The target, a bacterial aspartate kinase or possibly one domain of it: MKTITTCVHDIIRHQPFLDDAIARDIVNFSGLAEDLRPEVEKEMRKPVKVGSIIMALRRYAPKRTKINMNSLRELGDIIVRSGITEYTFLNSKTIIANKSRLLDAVKDQTGVYLNYSSNYQESNILVSSSLTNLVEDYFKNEVRVTIKEDLSSITIALPKNSSQSVGLYFYIFKLLAYEGIPVFEMISTSNYFALFLEREYVNKAFLLLNEIKTN

The starting design, a minibinder of 64 residues: RRFVLRSTDADSALAEIRKKKKELREEGDPESRKLEIFLEAVEAYILALRELGGEPEPFSIFYN

Modelled complex:
């Protein structure tokens, strides 16, 4: 390592949106080279000419395939649901039993949302806020790590052609990142993609996503 | 392919995402490739927030 070229290429590879912009041939290399120069000089521990960085950029071969924008118009319905509370509990010997109680208590209710997931340390519950009393009662002896109230979900039906969903995630997350929209949960299945956001961001996120679908 | 992550900070999330992507690349099947691409998009989201001067809030991923 220690060439200007390898230094520049490593920086680009760790910035996926920049890699994509280069692949789309929309980057002003002179401007980018000036922007990168301080970091390159820090890594190389010597002064570096902007021209050397420009040459390294011209030699860069992007790894990303171009996003097929036509597939984005094939998005299915976008559904917003408000009034969601997120709980995170430490796993315990009783957590599965309490999950089962909760599922049984709500199994016949319509119009409510419930999602349970876990890893080896924690269990996460996303639930309609109308059910918070049940959760807090059934899990009263569990250790609660966090609670996040007043979330909304945006659920997007995914295109049936699975190869076309590749560009969808990248484009959606790019929009969310550039708008500075925090995401608390990301759920992806073969049928849908769901984002859980604070109430204040949900309208902006919906408008951005709906513009993709209609335009 | 199933993947679950609970992030407390961006650096640990990125490390876990990058480790999982490497495993998926070695497997090479189409379902592993789909998850790899999803994780690339999440990684890009985290990095873009930091580039713009922010940090992601603690978050969870549930992919199935």
């Amino acid at each position: 390592m220690k060439t200007i070229t390898t230094c520049v290429h490593d920086i680009i590879r760790h910035q996926p949106f920049l890699d994509d912009a280069i692949a789309r041939d929309i980057v002003n290399f002179s401007g980018l080279a000036e922007d990168l120069r301080p970091e390159v000089e820090k890594e190389m521990r010597k002064p570096v000419k902007v021209g050397s960085i420009i040459m390294a950029l011209r030699r860069y071969a992007p790894k990303r395939t171009k996003i097929n924008m036509n597939s984005l118009r094939e998005l299915g319905d976008i559904i917003v649901r408000s009034g969601i509370t997120e709980y995170t509990f430490l796993n315990s010997k009783t957590i599965i039993a309490n999950k089962s109680r909760l599922l049984d208590a709500v199994k016949d209710q319509t119009g409510v949302y419930l999602n349970y997931s876990s890893n080896y340390q924690e269990s996460n519950i996303l639930v309609s806020s109308s059910l918070t009393n049940l959760v807090e009662d059934y899990f009263k002896n569990e250790v609660r790590v966090t609670i996040k109230e007043d979330l909304s979900s945006i659920t997007i039906a995914l295109p049936k052609n699975s190869s076309q969903s590749v560009g969808l995630y990248f484009y959606i997350f790019k929009l969310l990142a550039y708008e500075g929209i925090p995401v608390f949960e990301m759920i992806s299945t073969s049928n849908y993609f769901a984002l859980f956001l604070e109430r204040e961001y949900v309208n902006k996120a919906f408008l951005l996503l709906n513009e993709i679908k209609t335009n | 392919r199933r993947f679950v992550l609970r992030s407390t900070d961006a650096d640990s999330a990125l490390a876990e995402i990058r480790k999982k992507k490497k495993e998926l690349r070695e497997e090479g099947d189409p379902e592993s490739r789909k998850l790899e691409i999803f994780l690339e998009a999440v990684e890009a989201y985290i990095l873009a927030l930091r580039e713009l001067g922010g940090e992601p809030e603690p978050f969870s991923i549930f992919y199935n």

The site combined a largely hydrophobic surface with an exposed strand edge. The binder's second helix lay across target residues P16, F17, Y169, F170, F173 and A177. Beside it, the binder's second strand made backbone hydrogen bonds to the target strand running from F184 to S188. All structures and changes in binding described here were predicted by computation, and none was measured.

The first mutant carried two replacements, I37->A in the second helix and G54->V in the following loop. I37 had rested against target V166, while G54 had no consistent partner. Predicted binding improved, and this became the working design. Neither new residue made a lasting contact with the target, and binder L49 lost its contact with target A177. The contacts did not explain the gain, and neither replacement could be credited alone.

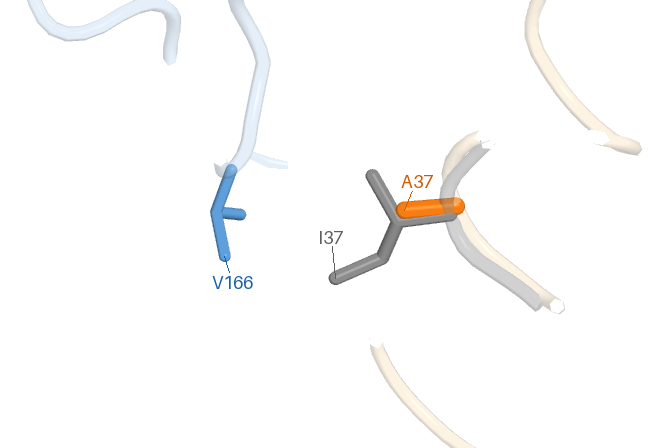
I37->A near target V166, with the old side chain in gray, the new one in orange and the target in blue. Each close-up shows one of several predicted models, with close polar atoms joined by dashes; only those that persist from model to model count as bonds in the text.

Next came R25->D in the first helix, where the arginine had been close to another positive charge, target K63. Predicted binding was essentially unchanged, so R25 stayed. The aspartate found no steady partner, although binder R18 and K34 now touched target H14 and Y169, respectively. Repulsion between flexible, water-exposed charges is often weak, so there may have been little to relieve.

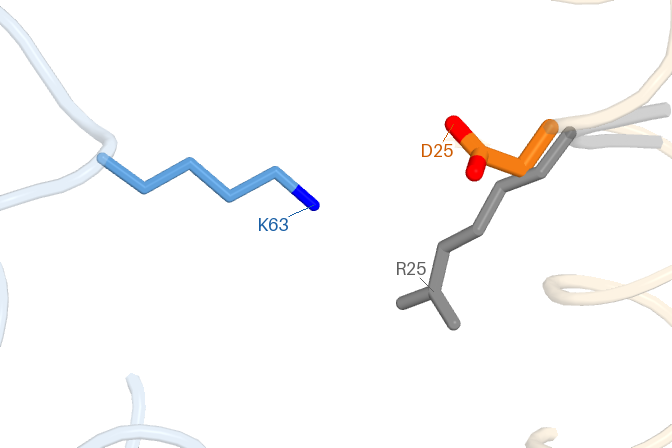
R25->D beside target K63.

Y45->F removed a hydroxyl from the second helix. The tyrosine ring had sat among target F173, L176, A177, V183 and M186, with its hydroxyl hydrogen-bonded to the backbone of target I181 and V183. The mutant ranked lower and was set aside. Phenylalanine kept the same packing partners but could not make the hydrogen bonds, and a new salt bridge from binder R6 to target E86 did not compensate. The hydroxyl probably mattered because backbone polar groups are costly to cover without giving them a partner.

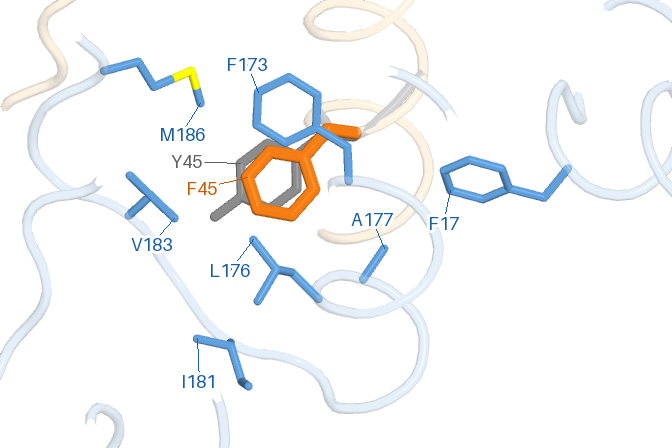
Y45->F among target F17, F173, L176, A177, I181, V183 and M186.

Y45->E was then combined with Y63->F in the second strand. Y45 had occupied the pocket just described, and Y63 had leaned on target S188. The result was a large predicted loss, and neither replacement was kept. The binder adopted a different pose, with E45 against target F17 and F170 and F63 against target I26. The cost of burying a carboxylate in a hydrophobic pocket was a plausible cause, though the effects of the replacements could not be separated.

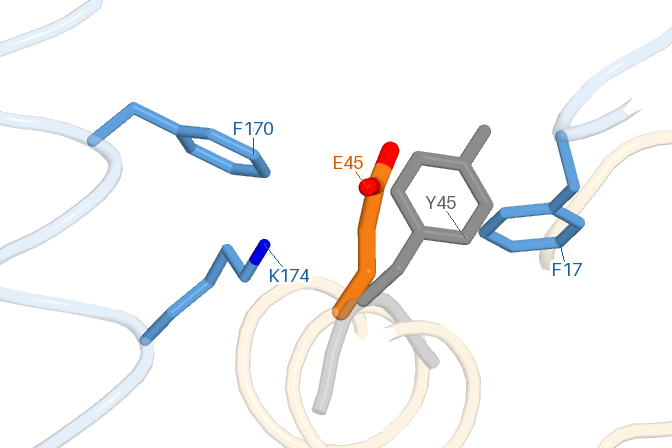
Y45->E with target F17, F170 and K174, the earlier binder superimposed on the mutant.

Y63->R changed only the strand tyrosine that had touched target S188. Predicted binding was greatly reduced, and Y63 was retained. The binder could no longer be placed reliably on the target, leaving no new contacts to interpret. The tyrosine's modest contact did not explain so large an effect; perhaps its ring also supported the strand or the binder's own fold.

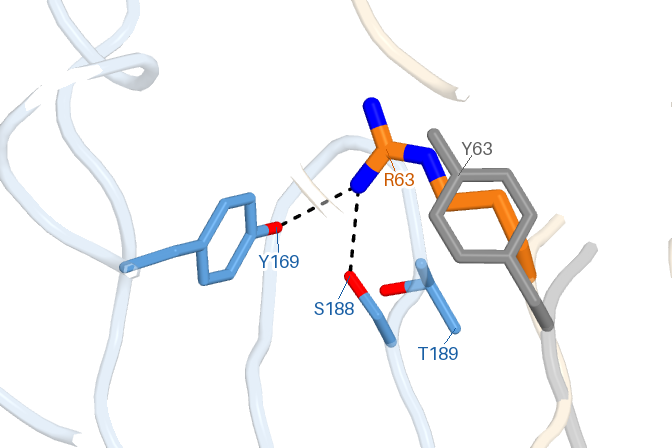
Y63->R near target Y169, S188 and T189.

In Y45->D, a short acidic side chain replaced the ring that had reached past target F173 to the backbone of I181 and V183. This mutant ranked far lower and was discarded. No dependable arrangement of the complex emerged. Aspartate was presumably too short to fill the pocket and too strongly hydrated to tolerate burial there.

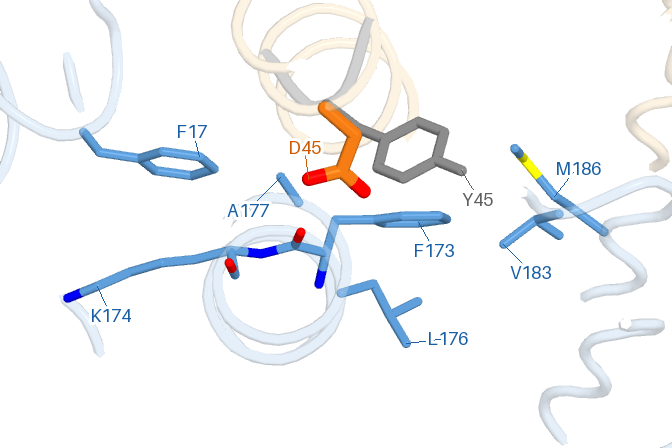
Y45->D superimposed on the working design, with target F17, F173, K174, L176, A177, V183 and M186.

Another mutant joined F38->D in the second helix with F59->I in the second strand. F38 had contacted target Y169, S188 and F193, and F59 had lain against target F184 and M186. Together the replacements were predicted to be very harmful, and both were dropped. The binder's position was too uncertain for its contacts to be read. Placing a charge against an aromatic patch seemed the likelier problem, but F59->I could have contributed.

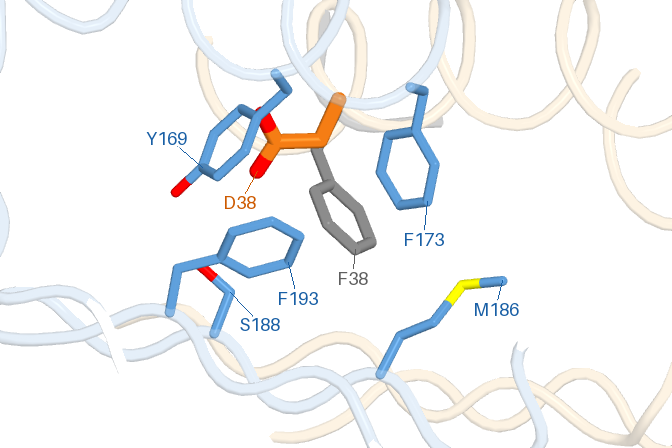
F38->D superimposed on the working design, with target Y169, F173, M186, S188 and F193.

V4->F enlarged a first-strand residue that had touched target N119, while Y45->A cut the pocket tyrosine back to a methyl group. Predicted binding was sharply reduced, so the working design stood. Again the complex had no trustworthy pose. An emptied pocket would fit the earlier results at position 45, although V4->F was never examined alone.

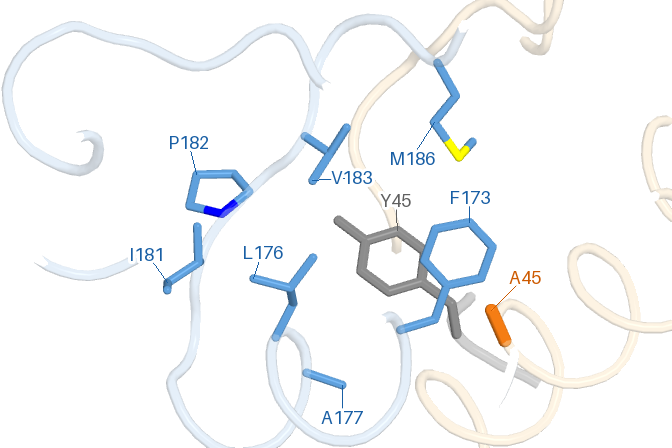
Y45->A among target F173, L176, A177, I181, P182, V183 and M186.

P58->N altered the loop leading into the second strand, where proline had only grazed target F184. It gave a predicted gain and entered the working design. N58 lay against F184 and hydrogen-bonded to its backbone. Elsewhere, binder R6 formed salt bridges with target E86 and E185, and binder P56 met target P182. In exchange, binder Y45 and F59 lost contact with target M186, and F59 also left target F184. Proline restricts the backbone and lacks an amide hydrogen, so replacing it may have let the loop settle against the strand edge.

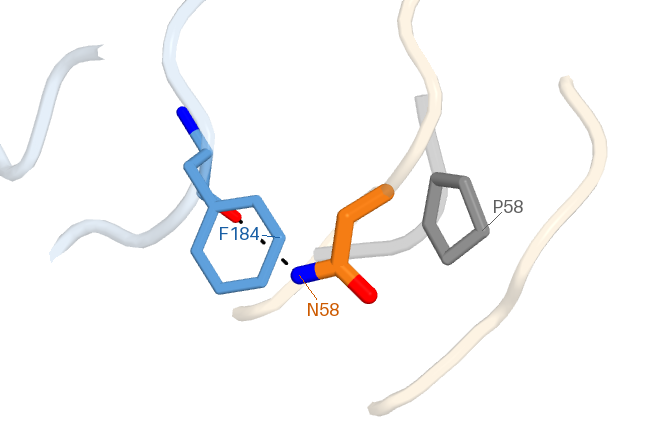
P58->N beside target F184.

Y45->F was next paired with N58->D. Both old residues had hydrogen-bonded to the target backbone, Y45 at I181 and V183 and N58 at F184. The pair ranked far below the working design and was not carried forward. F45 still filled the pocket and D58 still touched target F184, but those hydrogen bonds were gone, as were the salt bridges from binder R6 to target E185 and from binder E57 to target K148. Y45->F alone had cost less in an earlier background, suggesting that aspartate added to the damage. Unlike asparagine, its charged side chain cannot donate a hydrogen bond.

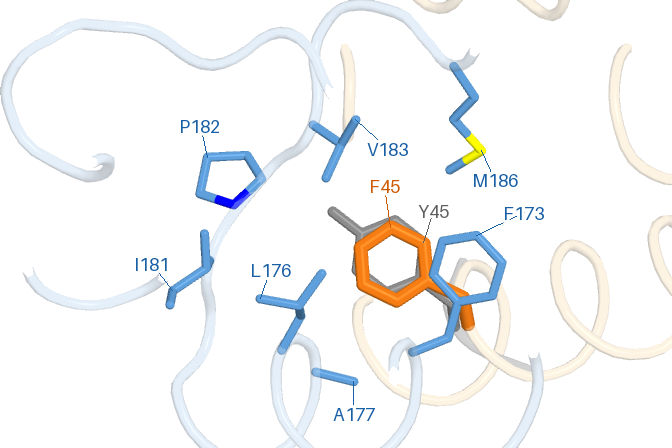
Y45->F with target F173, L176, A177, I181, P182, V183 and M186.

F38->Y and F62->Y each added a hydroxyl to a ring. F38 had nestled against target Y169, F173, S188 and F193, while F62 had touched target I187 and paired through its backbone with target M186 and S188. The combination was predicted to be harmless but offered no clear gain, so the phenylalanines stayed. Y38 kept its partners except F173, and Y62 preserved the strand pairing while also reaching target S117. Both sites apparently accepted a hydroxyl when the ring remained.

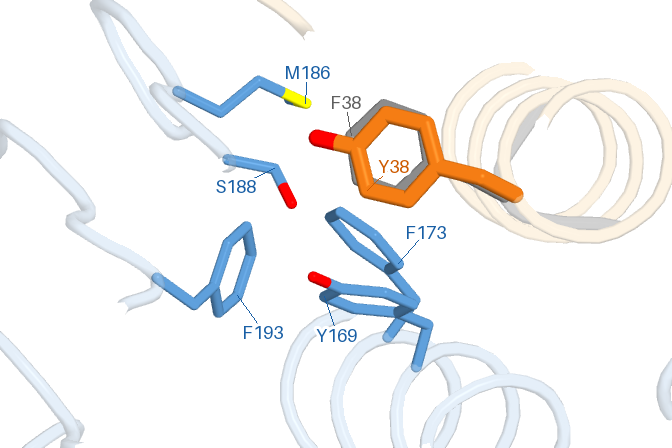
F38->Y among target Y169, F173, M186, S188 and F193.

A44->F put a large ring on the second helix, where alanine had touched target P16 and F17. The mutant ranked higher and became the working design. F44 kept the contact with P16 and extended to target F170 and K174. Farther along the helix, binder A48 met target P16, and binder E51 and L52 met target F17. The alanine had probably left room between the target's helices, which the ring could fill by burying more nonpolar surface.

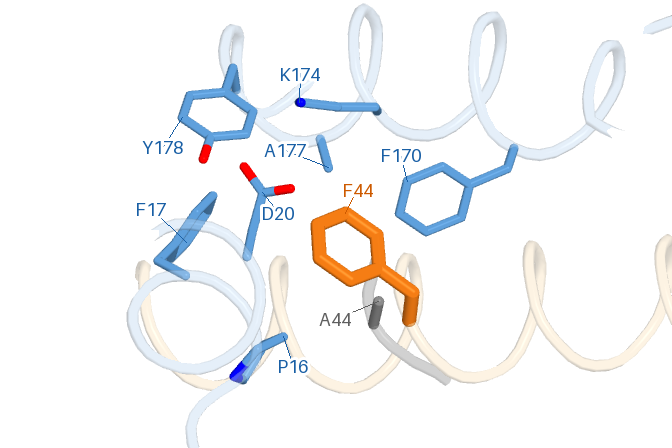
A44->F with target P16, F17, D20, F170, K174, A177 and Y178.

At the binder's C terminus, Y63->L came with N64->L. Y63 had rested on target S188, and N64 had made a backbone hydrogen bond with the same residue. Predicted binding was reduced, and neither leucine was adopted. L64 kept that hydrogen bond and added contact with target I187, but L63 scarcely reached S188. Taken with Y63->R, this suggested a preference for a ring at position 63, without ruling out a cost from N64->L.

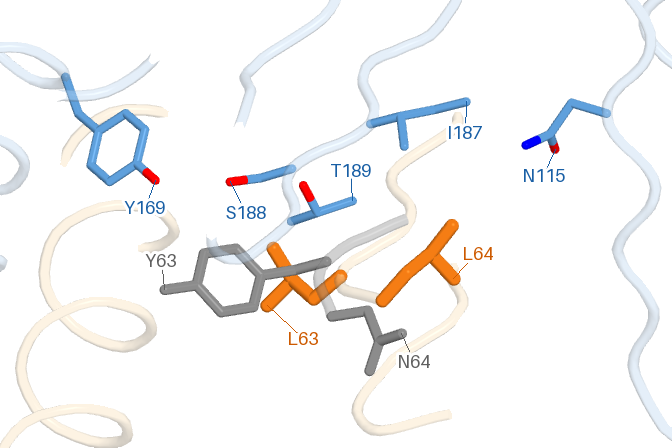
Y63->L and N64->L near target N115, Y169, I187, S188 and T189.

K21->M in the first helix was tried together with F44->W. K21 had made no sustained contact with the target, whereas F44 had touched target P16, F170 and K174. The pair was predicted to be helpful, and both joined the working design. W44 retained those partners, added target F17 and A177, and hydrogen-bonded to target D19 and the backbone of P16. M21 remained without a steady partner. Tryptophan's broader ring and its NH donor offered the likelier explanation, though an effect of methionine on the binder's fold could not be excluded.

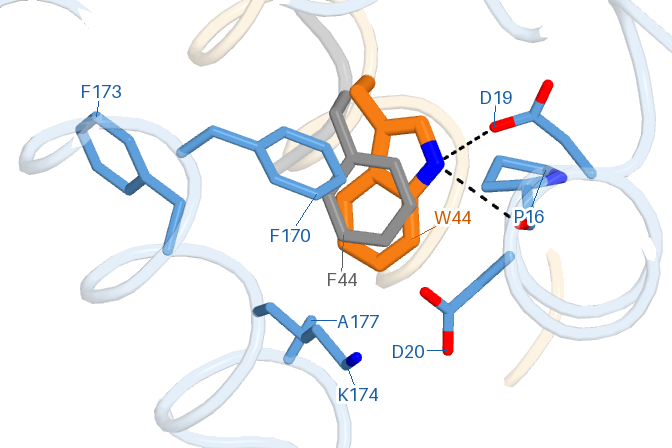
F44->W among target P16, D19, D20, F170, F173, K174 and A177.

W44->Y and F62->S followed. W44 had made the contacts just described, and the F62 ring by now lay against target S117, E185 and I187. There was a predicted loss, and the working design was left as it was. Y44 touched target P16, R64, F170 and K174, but lacked tryptophan's hydrogen bonds and its contacts with F17 and A177. S62 maintained the backbone pairing and the contact with I187, while losing S117 and E185. A poorer fit at either position could have been responsible.

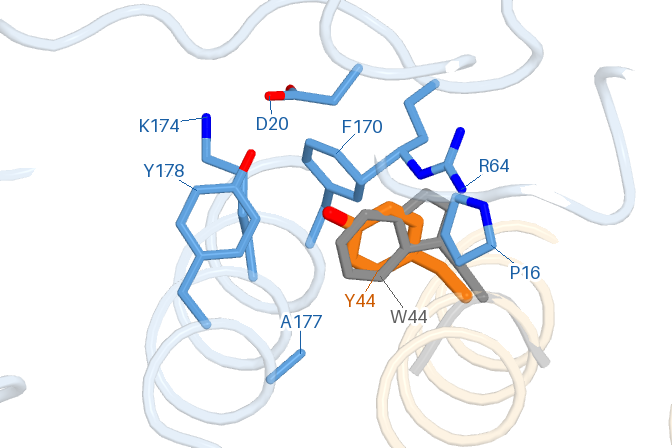
W44->Y with target P16, D20, R64, F170, K174, A177 and Y178.

F62->S also appeared alongside Y45->I. F62 had the same partners as before, and Y45 had contacted target F173, L176, A177 and V183 while hydrogen-bonding to the pocket's backbone. This mutant ranked much lower and was rejected. I45 reached only F173 and A177 and made no hydrogen bond, S62 behaved as before, and binder W44 lost its bond to target D19. Because both serine mutants came from the same working design, the larger loss here pointed to Y45->I. A short, branched side chain probably could not substitute for tyrosine's length and polar tip.

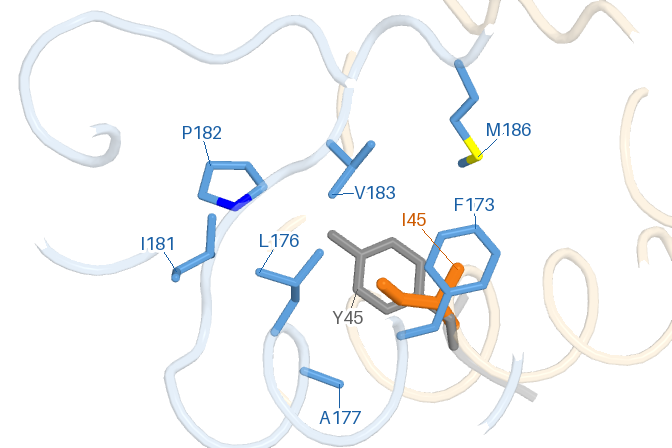
Y45->I among target F173, L176, A177, I181, P182, V183 and M186.

N58->F replaced the loop asparagine that had touched target F184 and hydrogen-bonded to its backbone. Predicted binding was about the same, and N58 remained. F58 gave up the hydrogen bond but spread across target E86, K148 and F184, while binder R6 traded its salt bridge with target E185 for contacts with target T88 and T146. Broader packing may have offset the lost polar interactions. The earlier gain from P58->N therefore need not have depended on asparagine in particular.

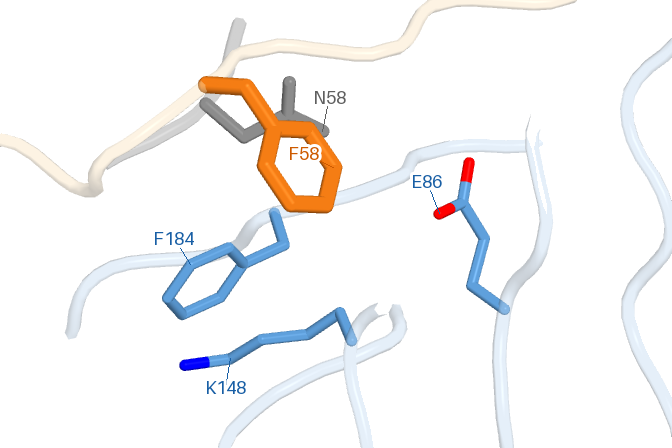
N58->F beside target E86, K148 and F184.

The best design overall carried K21->M, I37->A, A44->W, G54->V and P58->N. It ranked far higher than the starting design, and its interface was predicted with confidence.

Its sequence: RRFVLRSTDADSALAEIRKKMKELREEGDPESRKLEAFLEAVEWYILALRELGVEPENFSIFYN

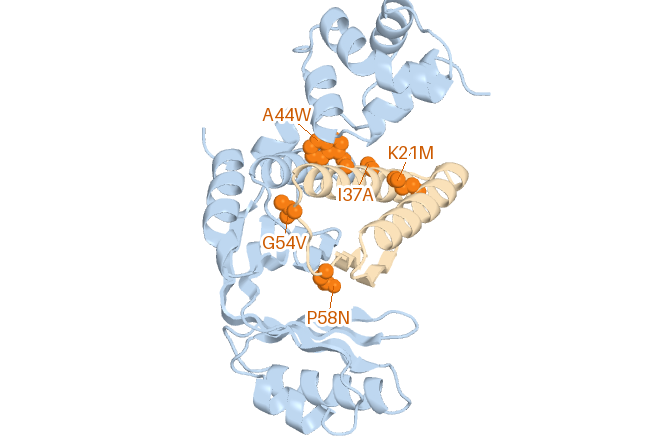
The whole final complex, with the target in pale blue, the binder in pale orange and the side chains that differ from the start as orange spheres.

For this target, the predictions favored a helix bearing aromatic side chains next to a strand that paired with target M186 and S188. The clearest preference was for tyrosine at binder position 45, with its ring against target F173, L176 and A177 and its hydroxyl reaching the backbone of I181 and V183. Binder position 44 favored a large aromatic residue between target P16, F170 and K174, and tryptophan there also reached target D19. Phenylalanine or tyrosine served at binder positions 38 and 62, and tyrosine was best left in place at 63. At binder position 58, asparagine and phenylalanine, both in contact with target F184, were preferable to proline.

The predictions argued against shrinking Y45, making it acidic or removing its hydroxyl, and against arginine at position 63. On the weaker evidence of paired replacements, they also discouraged aspartate at binder positions 38 and 58, serine at 62 and leucine at 63.